A tyrosine sits at the centre of this binding site, on a long helix of the target, with a ring broad enough to touch several binder residues at once and a hydroxyl that can hydrogen bond. The target is the N-terminal domain of the bacterial phosphoserine phosphatase RsbU, or part of it.

Target sequence: MEKTGLCYEYVDLLRDYLESPEELDLYNASLLGKEFIRKGIGPEDIIEMHYKSIRKIFEEICPADEKDAFLKSFRILLEVMMAYGMAYKHYLDSVVPGSGR

The binder is a 65-residue miniprotein built mainly from two helices.

Starting binder sequence: MEELLELALEFAKDIKETERKIKKAISSGSSSEAESEAKKFSKKRKKFKDDAQKLYDEYVKEMDN

The two are predicted to dock like this:
Amino acid sequence: MEKTGLCYEYVDLLRDYLESPEELDLYNASLLGKEFIRKGIGPEDIIEMHYKSIRKIFEEICPADEKDAFLKSFRILLEVMMAYGMAYKHYLDSVVPGSGR
Amino acid sequence: MEELLELALEFAKDIKETERKIKKAISSGSSSEAESEAKKFSKKRKKFKDDAQKLYDEYVKEMDN
């Protein structure tokens, strides 16, 4: 059983993006990144989740060009990781005054 | 493709190490060390963003040609 509903949200987001890339998908990826840090999910767990999700999705849709599909899927992972990192930077700014603006 | 994964893994490690170092600095009362580590992380985050975007764009261009 999945630990959180965030795993299902991540798989669904990846599937939707690979089938029909839209700007809304990138926005939703950034929201997930913020939720992951809020829920205390580690960055290495996000990467593991991505890998597991992609393997499942590839078995379902059998993309004609797995390299292209895998690369497109990384756009989502990168967006999530960038949002996660920005949220962590904001946290650091709140606990370590003078660290940046 | 493996290089993109490596960048993501390295950034994940940077986050974890930064967390550990800042917790240690705070527990020892060293605000200057905590500030130094926060500034290092800000640079690492910007580097990850720039490197990952550049590398992704390079791969997309290769796949389109």
């Amino acid at each position: 059983m999945e630990k959180t509903g965030l795993c299902y949200e991540y798989v669904d987001l990846l599937r939707d993006y690979l089938e029909s890339p839209e700007e809304l998908d990138l926005y939703n990826a950034s929201l997930l990144g913020k939720e992951f840090i809020r829920k205390g999910i580690g960055p290495e767990d996000i990467i593991e989740m991505h890998y597991k999700s992609i393997r499942k999705i590839f078995e379902e849709i059998c993309p004609a060009d797995e390299k292209d599909a895998f690369l497109k899927s990384f756009r989502i992972l990168l967006e999530v990781m960038m949002a996660y990192g920005m949220a962590y930077k904001h946290y650091l700014d709140s606990v370590v005054p003078g660290s940046g603006r | 493709m493996e290089e993109l994964l490596e960048l993501a893994l390295e950034f994940a490690k940077d986050i974890k190490e930064t967390e550990r170092k800042i917790k240690k600095a705070i527990s020892s009362g060293s605000s200057s060390e905590a500030e130094s580590e926060a500034k290092k992380f800000s640079k690492k985050r910007k580097k990850f963003k720039d490197d990952a975007q550049k590398l992704y764009d390079e791969y997309v261009k290769e796949m389109d040609n």

The tyrosine is Y88 of the target. In the starting model, I15, T18 and E19 on the binder's first helix reach it, and so does F41 on the second. Around it lies a mostly greasy surface: I47, F70, L71, F74, L78, M81 and L92, all on the target. Charged residues such as the target's E44, D68 and K89 sit at the edges, and a loop, V96 to G98, closes one end. Structures and effects alike are computed: each effect is a structure prediction model's judgement of the interface, and no experiment has confirmed any of them. Each mutant is compared with the parent sequence, the best design so far.

The first mutant is M1I+F11L, and it is predicted to bind much worse. In the parent sequence, M1 lies in the loop before helix 1 and touches the target's K67, F70 and L71, while F11 on helix 1 meets M81 and G85. The model no longer places the mutant's side chains with confidence. Both replacements are still hydrophobic, so shape may matter here as well as greasiness, but the pair can't be separated. The parent sequence stays.

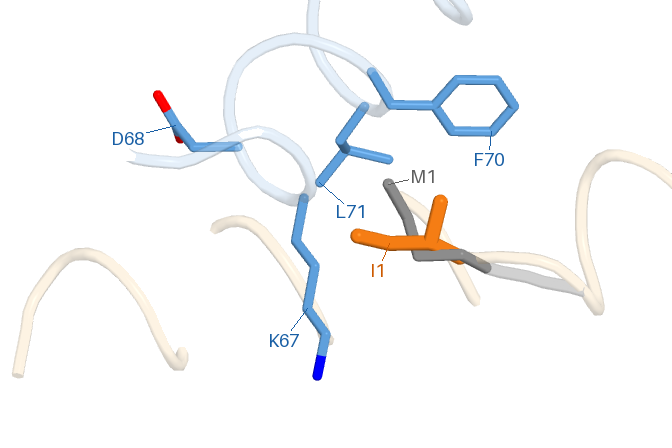
M1I, with M1 in gray, I1 in orange and the target's K67, D68, F70 and L71 in blue. Only one of the repeated predictions is pictured each time, with dashes for its possible hydrogen bonds; some don't hold up in repeat predictions, and the text doesn't count them.

Next comes E35K+V60Y, both on helix 2, and this mutant is expected to be a weaker binder. K35 keeps the contact E35 had with the target's G98, and Y60 gains a firmer one with L71. Meanwhile the binder's Y56 loses L78. The added contacts don't explain the loss, and neither change can be blamed alone. The parent sequence is unchanged.

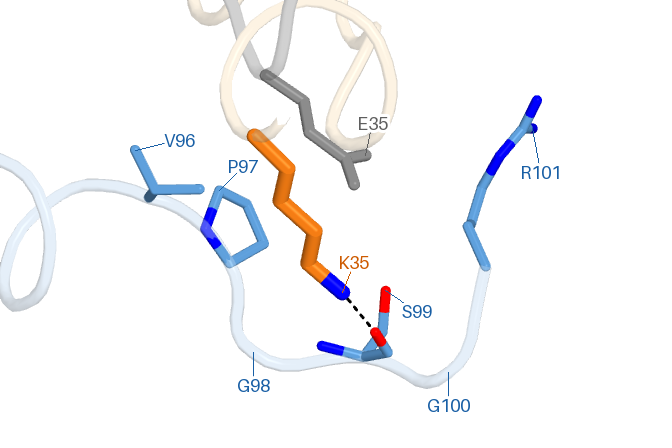
E35K beside the target's loop residues V96, P97, G98 and S99, with G100 and R101.

A34R+M63I also changes helix 2, and it is predicted to weaken binding severely. A34 is a small residue against the target's V96, and M63 lies near D68 at the other end of the helix. Neither new side chain is placed confidently. A long, charged arginine probably suits a small greasy contact poorly, though M63I may share the blame. The parent sequence stands.

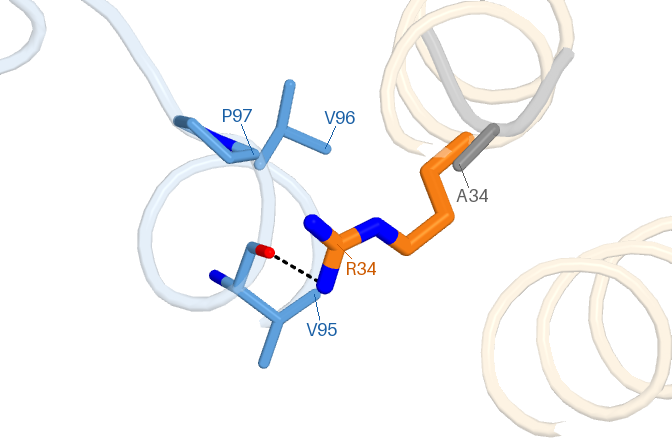
A34R near the target's V95, V96 and P97.

In L9F+I15M, two hydrophobic residues of helix 1 are swapped for other hydrophobic ones, and the mutant is predicted to bind worse. F9 still touches I47, as L9 did. M15 still touches P43, Y84 and Y88, and its backbone now hydrogen bonds to Y88. T18, however, loses its contact with Y88. The contacts at the changed positions look intact, so they don't account for the drop. The parent sequence is kept.

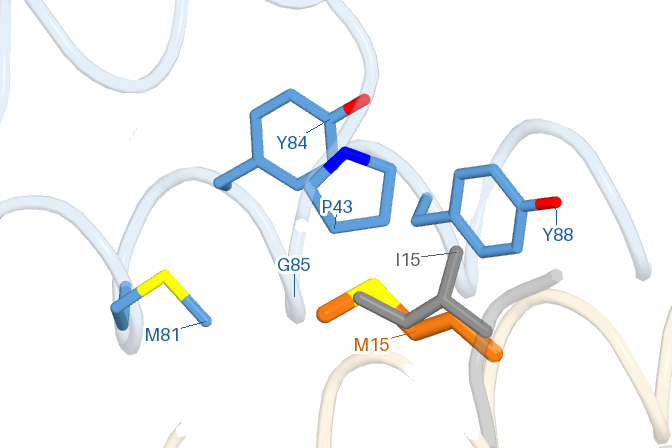
I15M with the target's P43, M81, Y84, G85 and Y88.

M1D+A8S puts polar side chains at two positions that touch the target, and the pair is predicted to be very harmful. M1 rests on K67, F70 and L71, and A8 on I47; after the changes, neither is placed with confidence. An acid could in principle attract K67, but it is likely a poor partner for F70 and L71. Which change costs more is unknown, and the parent sequence remains.

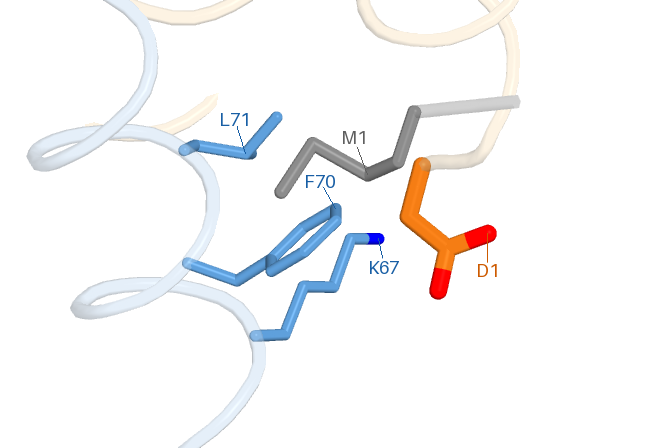
M1D with the target's K67, F70 and L71.

L5I is a single change on helix 1, and it is predicted to be harmless, with binding about the same. I5 touches the target's Y51 and F74, just as L5 does. Leucine and isoleucine are similar in size and greasiness, which probably explains the tie. With nothing gained, the parent sequence keeps L5.

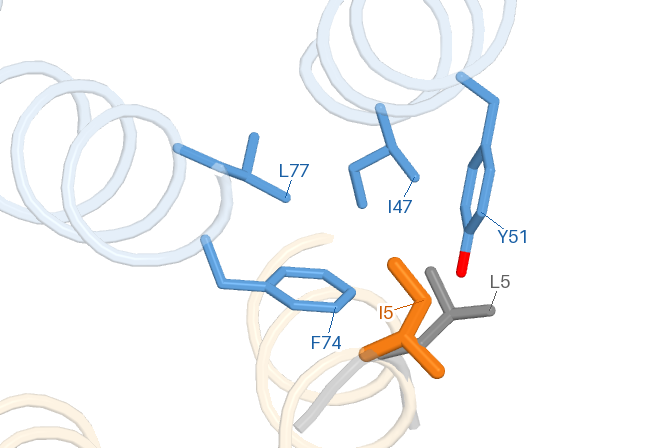
L5I with the target's I47, Y51, F74 and L77.

F41W, alone on helix 2, is expected to be a much weaker binder. F41 lies against Y88, K89 and L92 of the target. W41 keeps all three and adds G85, yet the binder's K16 loses P43. More contact at the position itself clearly isn't enough; the larger ring system may simply be too big for the space. The parent sequence keeps F41.

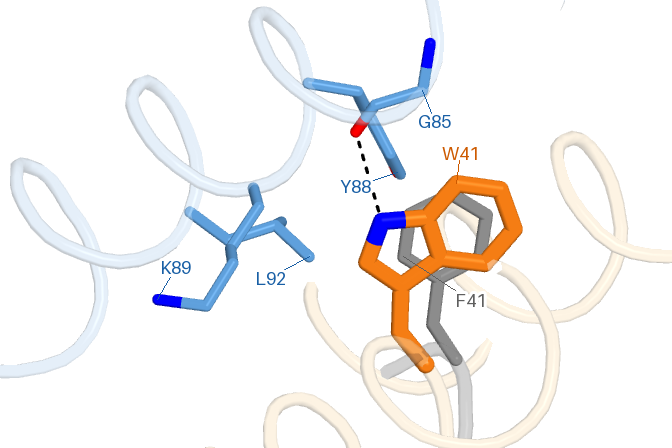
F41W with the target's G85, Y88, K89 and L92.

One position along, S42D is predicted to strengthen binding. S42 hardly meets the target's K89, while D42 makes a proper contact with it. An acid beside a lysine is a favorable pairing of charges, the likely reason for the gain, even though F48 of the binder loses L78. The change stands alone, so the credit is its own. The parent sequence now carries D42.

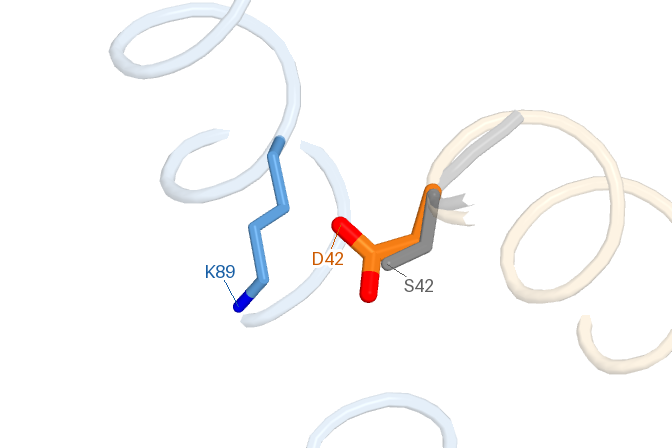
S42D with the target's K89.

R45H, further along helix 2, is predicted to bind much worse. R45 spans G85, M86 and K89 of the target; H45 keeps the first two but loses K89, and the binder's F11 loses M81. Histidine is shorter than arginine, and that lost reach may be part of the cost. R45 stays in the parent sequence.

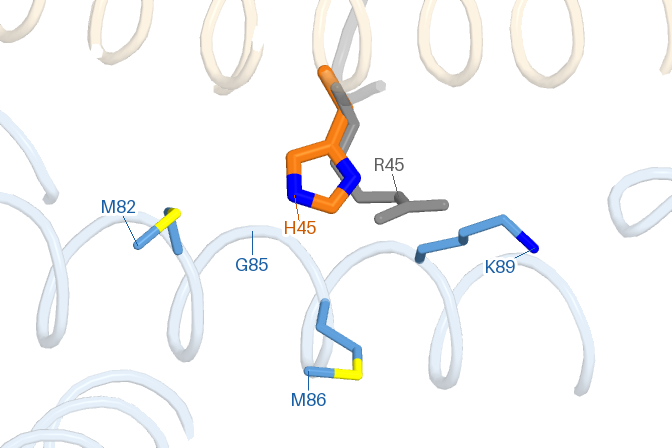
R45H with the target's M82, G85, M86 and K89.

E35T returns to the position facing the target's loop, this time alone, and binding is expected to be about the same. E35 touches G98, whereas T35's side chain hydrogen bonds to the backbone of P97. Elsewhere the binder's F48 regains L78 while L5 loses Y51. These shifts may offset one another. The parent sequence keeps E35.

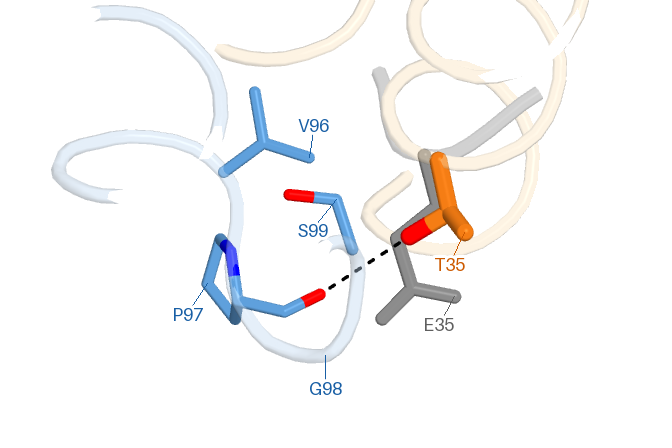
E35T with the target's V96, P97, G98 and S99.

E19Y+E35K places one change on each helix, and the mutant is predicted to weaken binding. Y19 keeps the backbone hydrogen bond to Y88 that E19 makes, and adds side-chain contact with that tyrosine. K35 trades G98 for V96. Better contact with Y88 doesn't rescue the mutant, and the contacts don't say which change hurts. The parent sequence is unchanged.

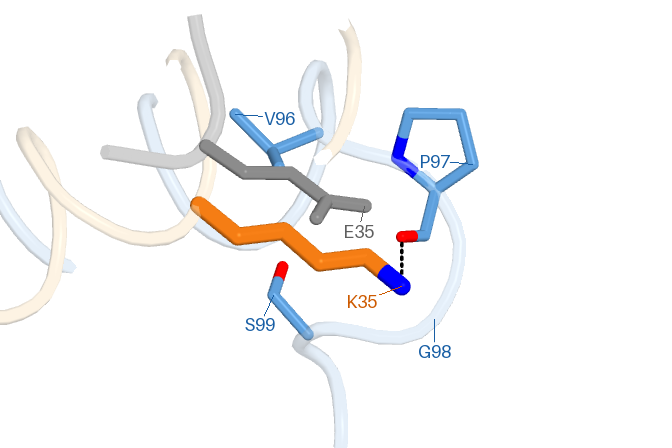
E35K with the target's V96, P97, G98 and S99.

E10Q+E35Q exchanges two acids for their neutral, similarly sized amides, and it is expected to be a stronger binder. Residue 10, on helix 1, has no steady contact with the target before or after. Q35 gives up G98, touches V96 and hydrogen bonds through its side chain to the backbone of P97. That bond may help, but T35 makes one too without any gain, so it can't be the whole story, and E10Q remains untested alone. The parent sequence takes both changes.

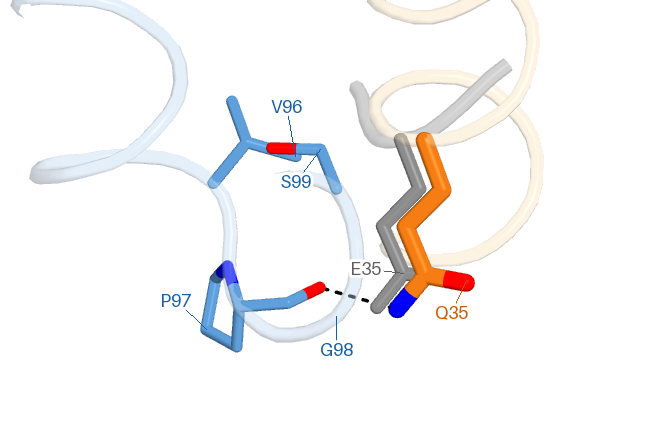
E35Q with the target's V96, P97, G98 and S99.

R45E reverses the charge at position 45, and it is predicted to be harmful. R45 touches G85, M86 and K89 of the target firmly; E45 only grazes them, along with M82. An acid might have been expected to welcome K89, as D42 does, but glutamate is shorter than arginine, and reach again seems to matter. The parent sequence keeps R45.

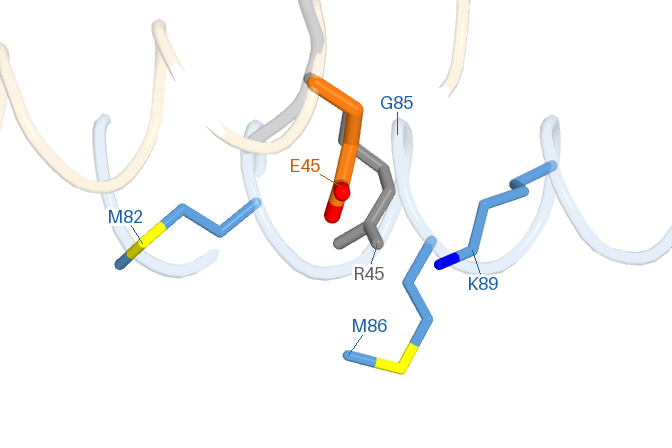
R45E with the target's M82, G85, M86 and K89.

L5M+A34F changes one hydrophobic contact on each helix, and the mutant is predicted to bind about as well as its parent. M5 exchanges Y51 for F70, F74 and L77, and F34 adds L92 and V95 to the V96 contact of A34. Against that, E19 loses its backbone hydrogen bond to Y88, and I22 loses V96. Gains and losses plausibly cancel. The parent sequence stays.

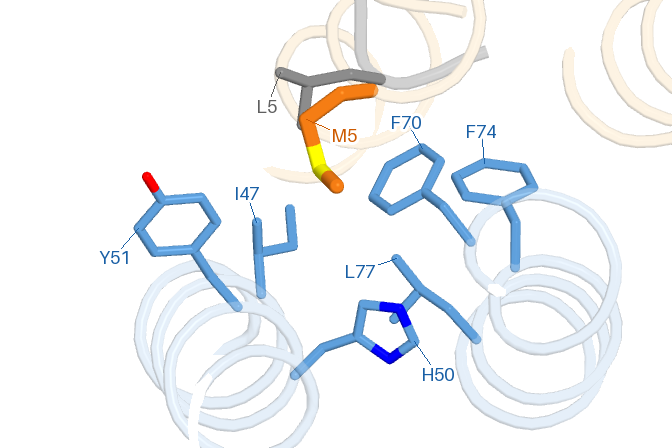
L5M with the target's I47, H50, Y51, F70, F74 and L77.

R45K+Y56F makes two conservative changes on helix 2, and it is expected to be a much weaker binder. K45 leaves G85, M86 and K89 for M82, including a side-chain hydrogen bond to its backbone. F56 keeps L71 and R75 but swaps L78 for F74. Keeping a positive charge at 45 isn't enough to save this pair, though the missing hydroxyl at 56 may also count. The parent sequence is kept.

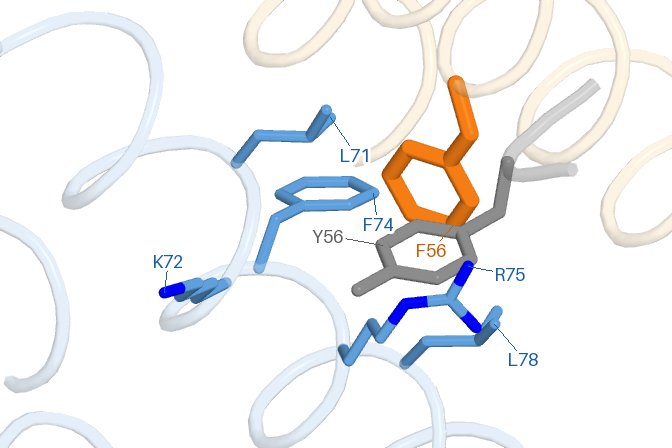
Y56F with the target's L71, K72, F74, R75 and L78.

E19D+S31D places a shorter acid on helix 1 and a new one at the start of helix 2, and the mutant is predicted to bind better. D19 keeps the backbone hydrogen bond to Y88, then adds a side-chain hydrogen bond and packing against the same tyrosine. D31 touches P97, where S31 had no steady contact. The extra hold on Y88 is a plausible source of the gain, but the two changes aren't separated. Both enter the parent sequence.

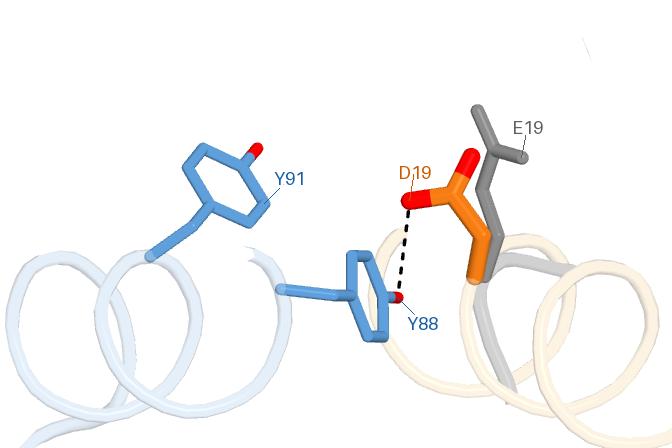
E19D with the target's Y88 and Y91.

A8I+Y59L enlarges a residue on helix 1 and trims one on helix 2, and the mutant is predicted to strengthen binding. A8 touches only I47 of the target; I8 reaches I47, L77, L78 and M81. L59 keeps Y59's contact with L71. A larger greasy side chain among greasy neighbours likely helps, although Y59L may contribute. The parent sequence takes both changes.

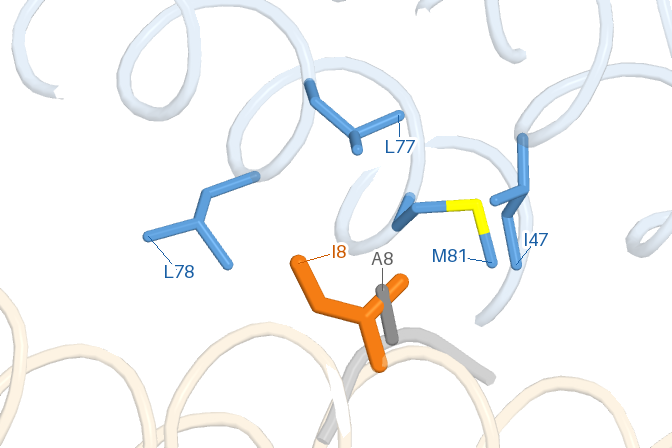
A8I with the target's I47, L77, L78 and M81.

That mutant is the best design overall, predicted to bind far better than the starting one. It carries A8I, E10Q, E19D, S31D, E35Q, S42D and Y59L.

Final binder sequence: MEELLELILQFAKDIKETDRKIKKAISSGSDSEAQSEAKKFDKKRKKFKDDAQKLYDELVKEMDN

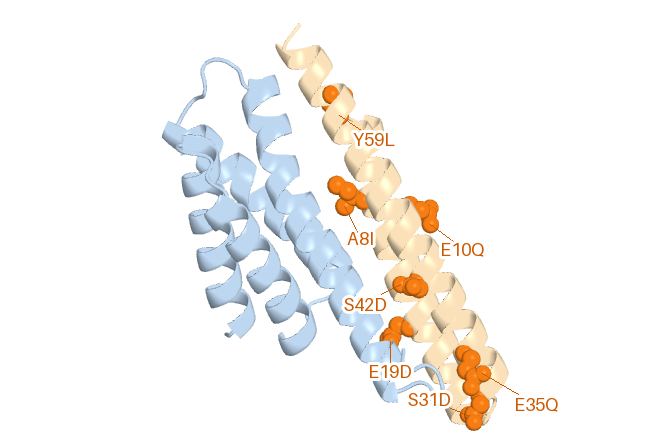
The whole final complex, with the target in pale blue, the binder in pale orange and the side chains that differ from the start as orange spheres.

What does this target want from a binder? The predictions favor a greasy core. Position 8 does best with a branched hydrophobic residue that reaches I47, L77, L78 and M81, though that rests on a paired change. Position 5 accepts leucine or isoleucine, and probably methionine. Position 41 wants phenylalanine rather than tryptophan. M1, F11 and Y56 are best left alone, since changes there appear only in losing pairs.

Polar residues belong at the edges. An acid at 42, facing K89, has the clearest support because it was changed alone. An acid at 19 suits Y88, with aspartate in a winning pair and tyrosine in a losing one. At 35, facing the loop, glutamine appears in a winning pair, threonine is neutral, and lysine appears in two losing pairs. Position 45 wants arginine: histidine and glutamate each lose alone, and lysine loses in company.

Avoid charge where the surface is greasy, as the failed pairs with D1 and R34 suggest; phenylalanine at 34 seems tolerated. And don't judge a change by counting its contacts: W41 gains one and is still predicted to bind much worse.